The target is a protein of peptidase inhibitor family I36, from Streptosporangiaceae.

Target sequence: MAAALLTPLVPQAAHASGFQGCPPGSICGWSGEYYSGTMVRFRLGAGCVQPAFPIRSAVNTVGSPGIPAVASFYAATGCTGQGVGGVGPTQSAPVISPPALSVMLVW

Starting minibinder sequence: QYEIYKIFEKSSKEERVAFLKKNPEILKDEEQLKGLYLFLRSKGYFDSFEDAVRFIRKLIKKAEENGNPDIIFDFLALIL

All structures and outcomes here are computed rather than measured, with each effect inferred by comparing predicted complexes.

Q: In the computational model, does N68T tighten or loosen the complex with the target?

A: It loosens the modelled complex, so the starting design remains the current lead. From a binder loop, Asn68 hydrogen-bonds to the backbone of the target's Cys79 and Gly81 and rests against Thr80. Threonine keeps only the Thr80 contact, probably because its hydroxyl cannot match the reach of an amide. The binder's Asn66 picks up bonds to the backbone of the target's Gly78 and Cys79, apparently without making up the difference.

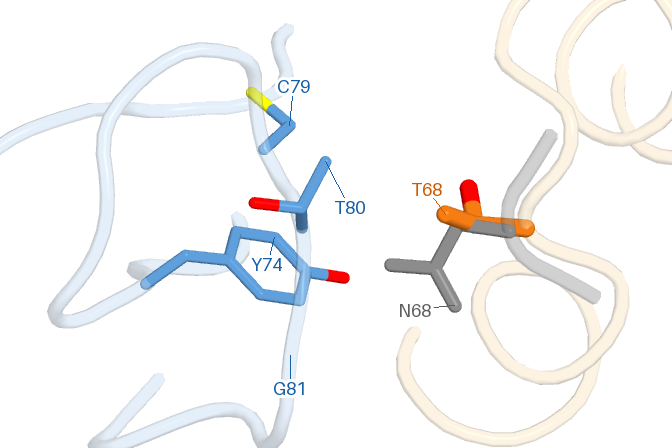
N68T near the target's Cys79, Thr80 and Gly81, with the old side chain in gray, the new one in orange and target residues in blue. Only one of the repeated predictions is pictured each time, with dashes for its possible hydrogen bonds; only those that persist from model to model count as bonds in the text.

Q: Is the K62L+N66W variant worth pursuing for binding?

A: No, it is predicted to bind worse. Both replacements sit in binder helix 5, and both add contact. Leucine reaches the target's Met104 as well as the Val106 that Lys62 touched, while tryptophan settles against Cys48, Gly78 and Met104, which Asn66 only grazed. Meanwhile the binder's Lys58 loses its hydrogen bond to the target's Val106 backbone. Neither replacement can be singled out, but covering more surface does not help here.

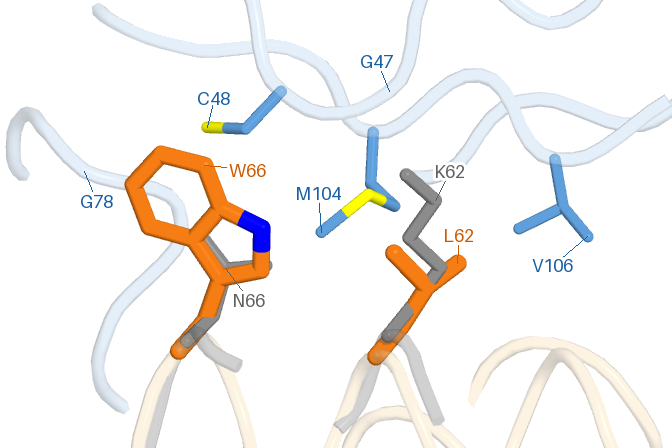
K62L+N66W with the target's Cys48, Gly78, Met104 and Val106.

Q: Where does R54F stand relative to the current lead in predicted binding?

A: Behind it. Arg54, in binder helix 5, hardly meets the target's Ile67 and Trp107, whereas phenylalanine lies against Trp107. Pairing aromatic rings is often favorable, but here the binder's Tyr45 leaves the target's Ser64, and Lys58 loses its bond to the target's Val106. Those shifts may outweigh the new contact.

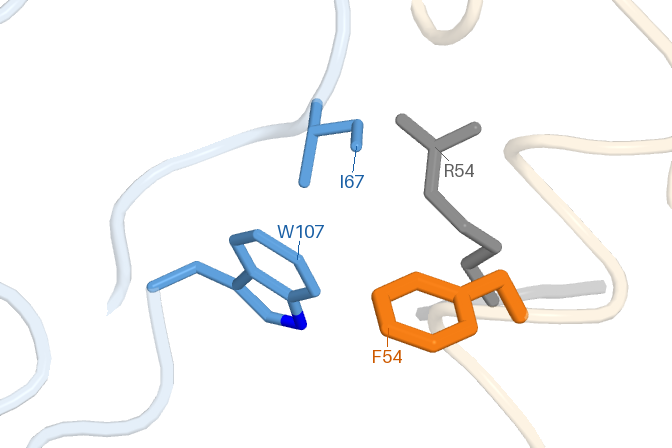
R54F beside the target's Ile67 and Trp107.

Q: Briefly, what do the predictions say about D74E+F75Y and binding?

A: Little or no effect, and the lead stays. In binder helix 6, Asp74 hydrogen-bonds to the target's Tyr74 and Gly83 backbone. The longer glutamate holds on to Gly83 but loses that tyrosine. Next door, the binder's Phe75 covers the target's Val70, Ser72, Met104 and Val106. Tyrosine keeps the valines and trades the rest for a hydrogen bond to the Pro68 backbone. Gains and losses may roughly cancel.

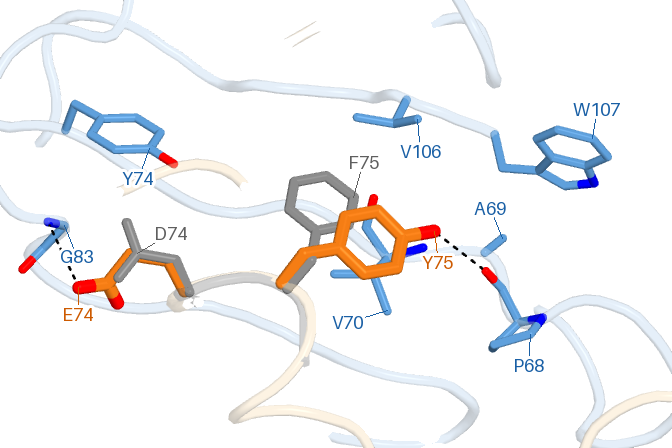
D74E+F75Y among the target's Pro68, Val70, Tyr74, Gly83 and Val106.

Q: Is Y45F tolerated without loss of predicted affinity?

A: No, the modelled affinity drops. Tyr45, in a binder loop, lies against the target's Ser64, Pro68 and Pro89. Phenylalanine stays on the prolines, whose rings make good partners for an aromatic face, but no longer reaches Ser64. Since only the hydroxyl is removed, that polar tip seems to matter, even though no hydrogen bond is seen for it.

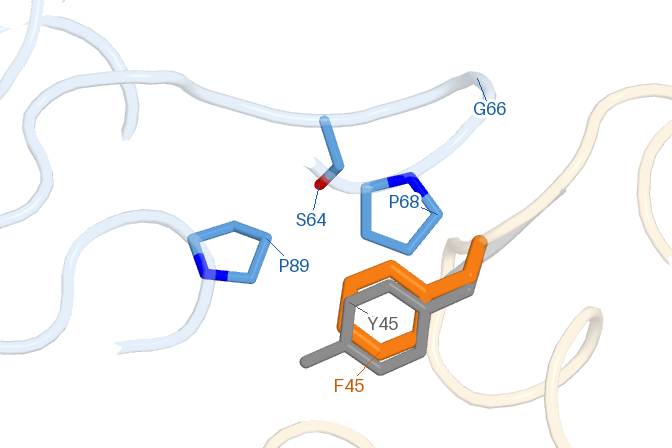
Y45F with the target's Ser64, Pro68 and Pro89.

Q: Does I71T tighten or loosen the modelled complex?

A: It loosens it considerably. Ile71, in binder helix 6, makes a hydrophobic contact with the target's Met104. The smaller, more polar threonine gives this up and only brushes the target's Tyr74. Elsewhere, the binder's Lys58 and Asn68 lose their bonds to the target's Val106 and Cys79, respectively, and Tyr45 slips off the target's Ser64. Such scattered losses suggest that Ile71 helps seat the whole binder.

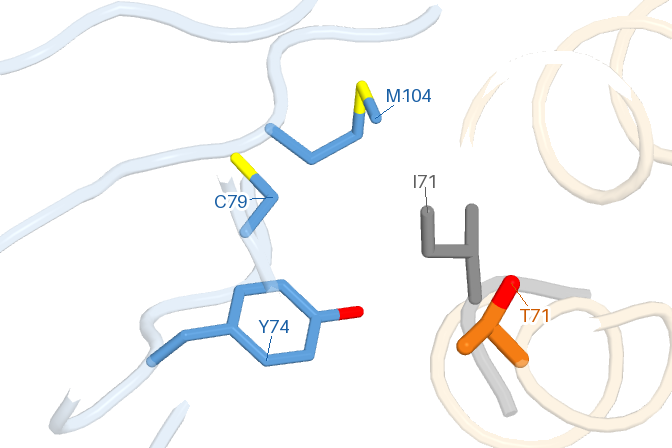
I71T near the target's Tyr74, Cys79 and Met104.

Q: Going by the predictions, is D74M worth pursuing for binding?

A: Not for binding, which is expected to stay about the same, so it is not kept. Methionine cannot make the hydrogen bonds of the binder's Asp74, but it stretches across the target's Ser72, Tyr74, Gly83 and Gly85. The binder's Asp70 takes over bonding to the Gly83 backbone. Position 74 looks accommodating, perhaps because packing and a helpful neighbor can stand in for its polar contacts.

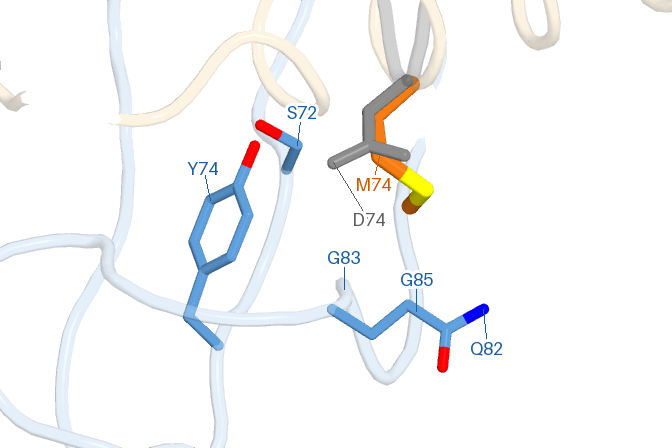
D74M against the target's Ser72, Tyr74, Gly83 and Gly85.

Q: How does Y45R+L78I compare with the current lead in modelled binding?

A: It falls behind. Arginine at binder position 45 abandons the target's Ser64, Pro68 and Pro89, and only skims Gly66. In binder helix 6, Leu78 touches the target's Val70, Gly86 and Val87, and its backbone hydrogen-bonds to Gln91. Isoleucine, which branches closer to the backbone, retains just Val70 and Gly86. Both sites lose contacts, so either could be responsible.

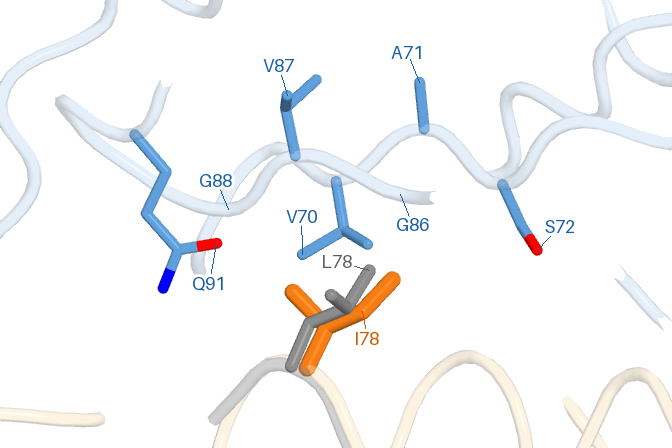
L78I with the target's Val70, Gly86, Val87 and Gln91.

Q: In short, what is K62E+L78V expected to do to binding?

A: Impair it. Valine at binder position 78 preserves leucine's partners, including the backbone bond to the target's Gln91. Glutamate at 62 reverses the charge and touches the target's Met104 along with Val106. The clearest loss is the bond from the binder's Lys58 to the target's Val106. With so much retained, the contacts do not settle the cause.

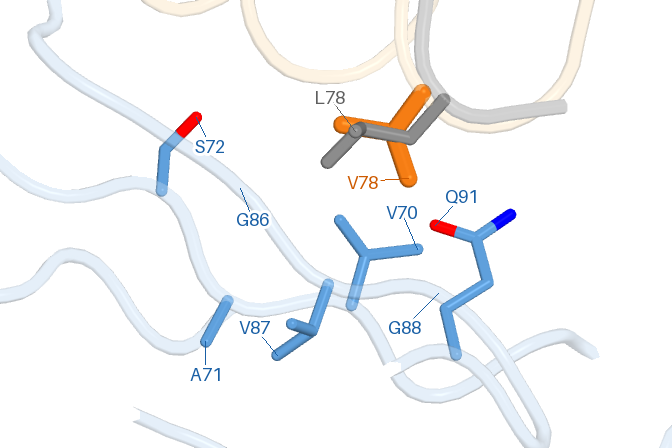
L78V with the target's Val70, Gly86, Val87 and Gln91.

Q: Does the model tolerate F55Y+L59R without loss of affinity?

A: No, predicted affinity falls sharply. In binder helix 5, Phe55 sits against the target's Ile67, Pro68 and Trp107, and Leu59 against Val106. Tyrosine loses Pro68, while arginine keeps Val106 and adds a hydrogen bond to the Trp107 backbone. Around them, the binder's Asp51 leaves the target's Ile67, and Lys58 lets go of Val106 entirely. This greasy patch may take poorly to added polarity, though the two replacements cannot be separated.

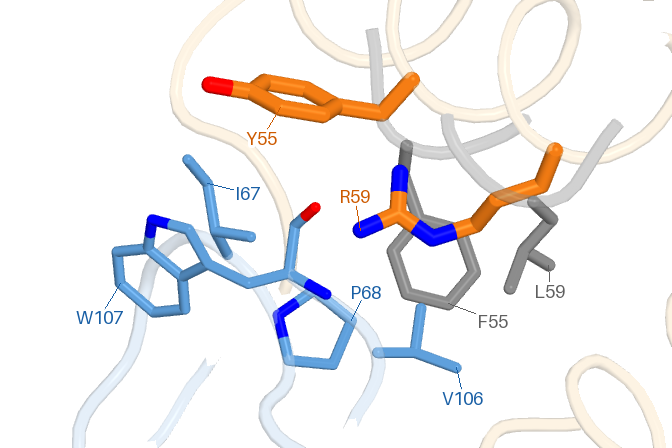
F55Y+L59R beside the target's Ile67, Pro68, Val106 and Trp107.

Q: Is the computed complex tighter or looser with E9K?

A: Looser. Position 9 lies in binder helix 1, and neither glutamate nor lysine there makes steady contact with the target. At the interface, the binder's Ile71 gains the target's Tyr74, while Tyr45 loses the target's Ser64. The charge reversal might act indirectly, but the contacts offer no clear explanation.

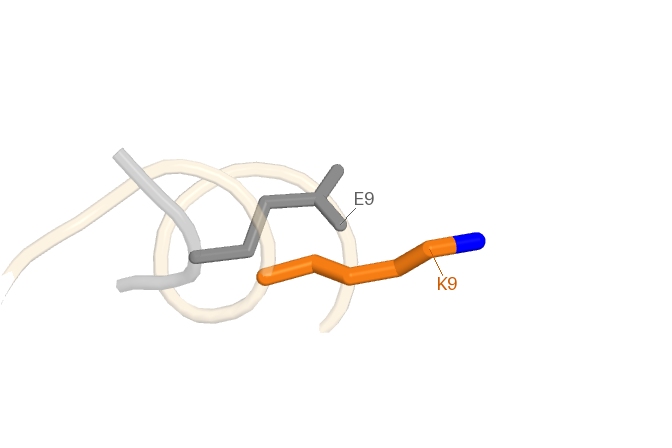
E9K, with no target residue close enough to be drawn.

Q: Is Y45S a candidate worth pursuing for binding?

A: No, its predicted binding is weaker. Serine at binder position 45 offers a hydroxyl without a ring, and it touches the target's Pro68 but neither Ser64 nor Pro89. Read alongside Y45F, this suggests that the site needs the whole tyrosine to span those target loops.

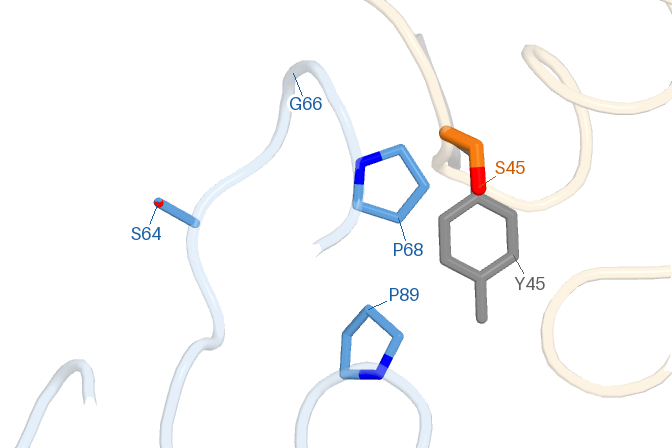
Y45S with the target's Ser64, Pro68 and Pro89.

Q: Where do the predictions place F46W+F75Y relative to the current lead?

A: Behind it. Phe46, in a binder loop, lies on the target's Ile67 and Pro68 and forms a backbone-to-backbone hydrogen bond with Gly66. Tryptophan keeps the bond and Ile67 but loses Pro68. The binder's new Tyr75 again bonds to the target's Pro68 backbone, with only Val70 left of its packing partners. F75Y was roughly neutral alongside D74E, which casts suspicion on the bulky tryptophan without isolating it.

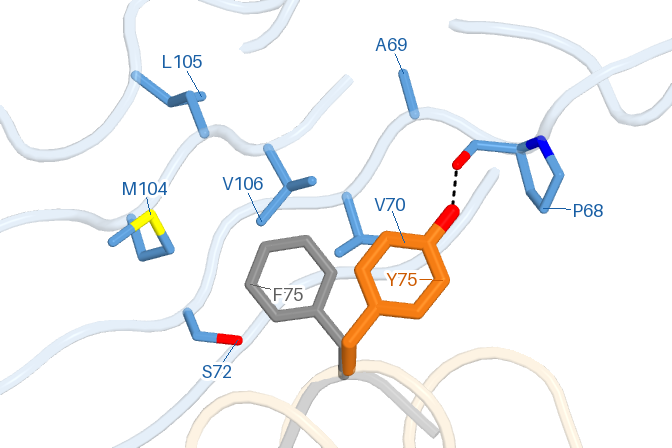
F75Y among the target's Pro68, Val70, Ser72, Met104 and Val106.

Q: Briefly, how does F46V+R54K affect modelled binding?

A: It impairs it. Valine at binder position 46 loses phenylalanine's backbone bond to the target's Gly66 and its packing on Ile67, and makes only glancing contact with Pro68. Lysine at 54 stays marginal near the target's Trp107, much as arginine was. The contacts point toward position 46, where the ring may hold the loop in place for bonding, but that remains an inference.

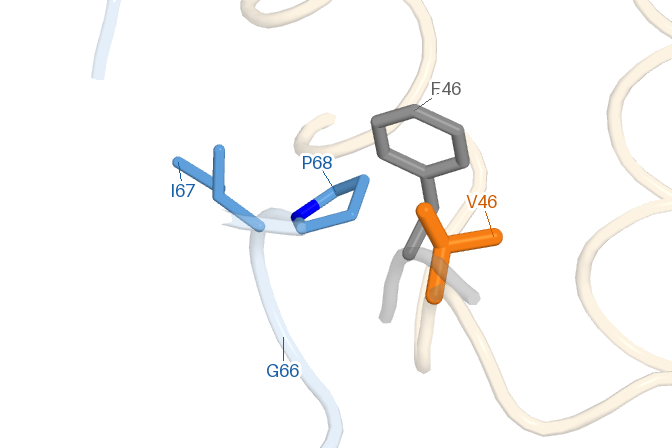
F46V near the target's Gly66, Ile67 and Pro68.

Q: Is N68S expected to be tolerated without loss of affinity?

A: No, some predicted affinity is lost. Serine at binder position 68 forfeits the bonds to the target's Cys79 and Gly81 and scarcely reaches Thr80. As with threonine, the binder's Asn66 steps in at the target's Gly78 and Cys79 without rescuing the result. Both short hydroxyl side chains fall behind, which supports a need for the amide.

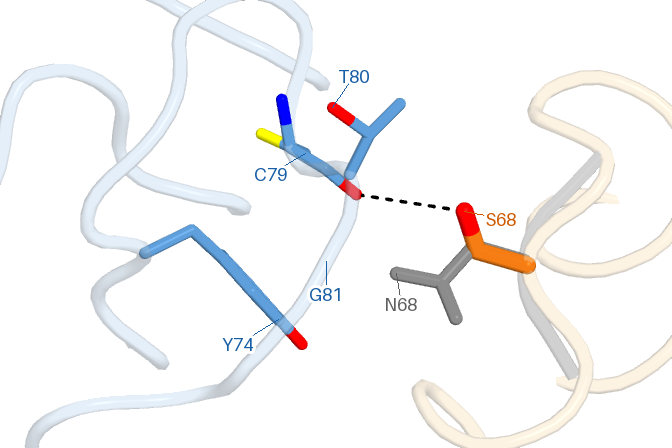
N68S near the target's Cys79, Thr80 and Gly81.

Q: In the model, does I79M tighten or loosen the complex?

A: It loosens it. Ile79, in binder helix 6, rests on the target's Pro68, and methionine does the same. The contacts therefore do not explain the drop. One possibility is that the flexible methionine pays more to settle into place than the compact, branched isoleucine.

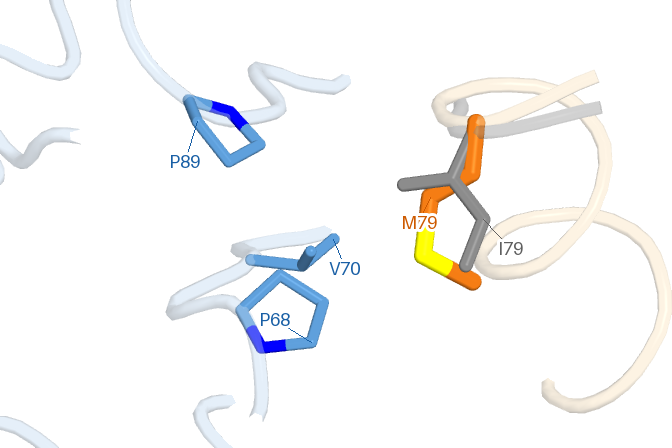
I79M beside the target's Pro68, Val70 and Pro89.

Q: Do the predictions make D70N worth pursuing for binding?

A: Yes, it is predicted to bind better and becomes the current lead. Asp70, in binder helix 6, has little contact with the target's Gly81 and Gln82. Asparagine hydrogen-bonds to the Gly81 backbone and packs against Gln82. The two side chains are almost the same size, but the amide is neutral and can donate a hydrogen bond, which probably suits the exposed backbone of this target loop.

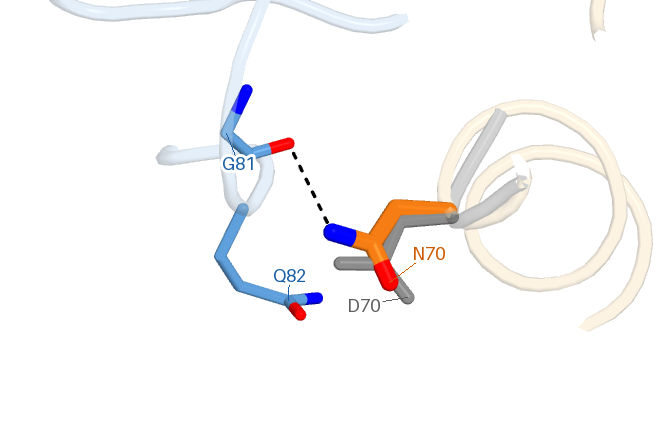
D70N with the target's Gly81 and Gln82.

Q: Added to the current lead, where does K62H+F75A stand in predicted binding?

A: Far ahead, and both replacements are kept along with D70N. Histidine at binder position 62 touches the target's Met104 in addition to lysine's partner, Val106. Alanine at 75 surrenders phenylalanine's broad packing and just grazes the target's Val70 and Ser72. The binder's Arg54 now meets the target's Trp107, while Lys58 loses its bond to the target's Val106 and Leu78 leaves Val70.

The contacts alone do not account for so large a gain. Leucine and glutamate at 62 also reached Met104, in candidates that fared worse. Removing the ring at 75 may let the helices settle more comfortably, but neither replacement is tested alone, so the credit belongs to the pair.

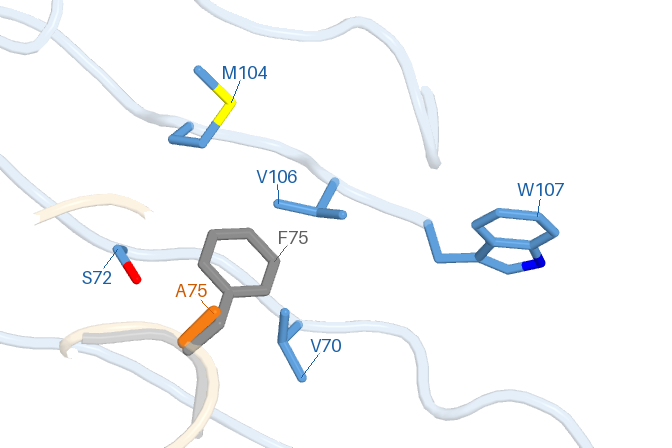
F75A among the target's Val70, Ser72, Met104 and Val106.

The best design overall is K62H+D70N+F75A. It is predicted to bind far better than the start, and its interface is modelled with confidence.

Final sequence: QYEIYKIFEKSSKEERVAFLKKNPEILKDEEQLKGLYLFLRSKGYFDSFEDAVRFIRKLIKHAEENGNPNIIFDALALIL

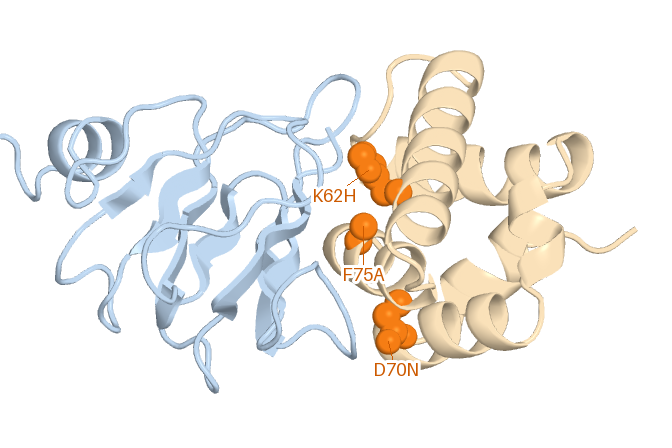
The whole final complex, with the target in pale blue, the binder in pale orange and the side chains that differ from the start as orange spheres.

For this target, the predictions favor a binder that pairs well-fitted nonpolar contacts with hydrogen bonds to exposed loop backbone. Around the target's Ile67 and Pro68, they favor tyrosine at binder position 45, phenylalanine at 46 and 55, and isoleucine at 79. The binder's Ile71 on the target's Met104 appears especially important, and leucines at 59 and 78 cover the target's Val106 and Gly86–Val87, respectively. The evidence for 46, 55, 59 and 78 comes only from paired replacements.

Along the target's Cys79–Gln82 loop, the predictions favor neutral amides, with asparagine at binder positions 68 and 70. Position 74 is more forgiving, and histidine at 62 together with a small alanine at 75 gives the largest predicted gain.

They argue against shortening the binder's side chains at 45 or 68, and against adding polarity at 71 or at 55 and 59 together. Extra aromatic bulk is no sure gain either: the candidates that add it at 46, 54 or 66 are all predicted to bind worse.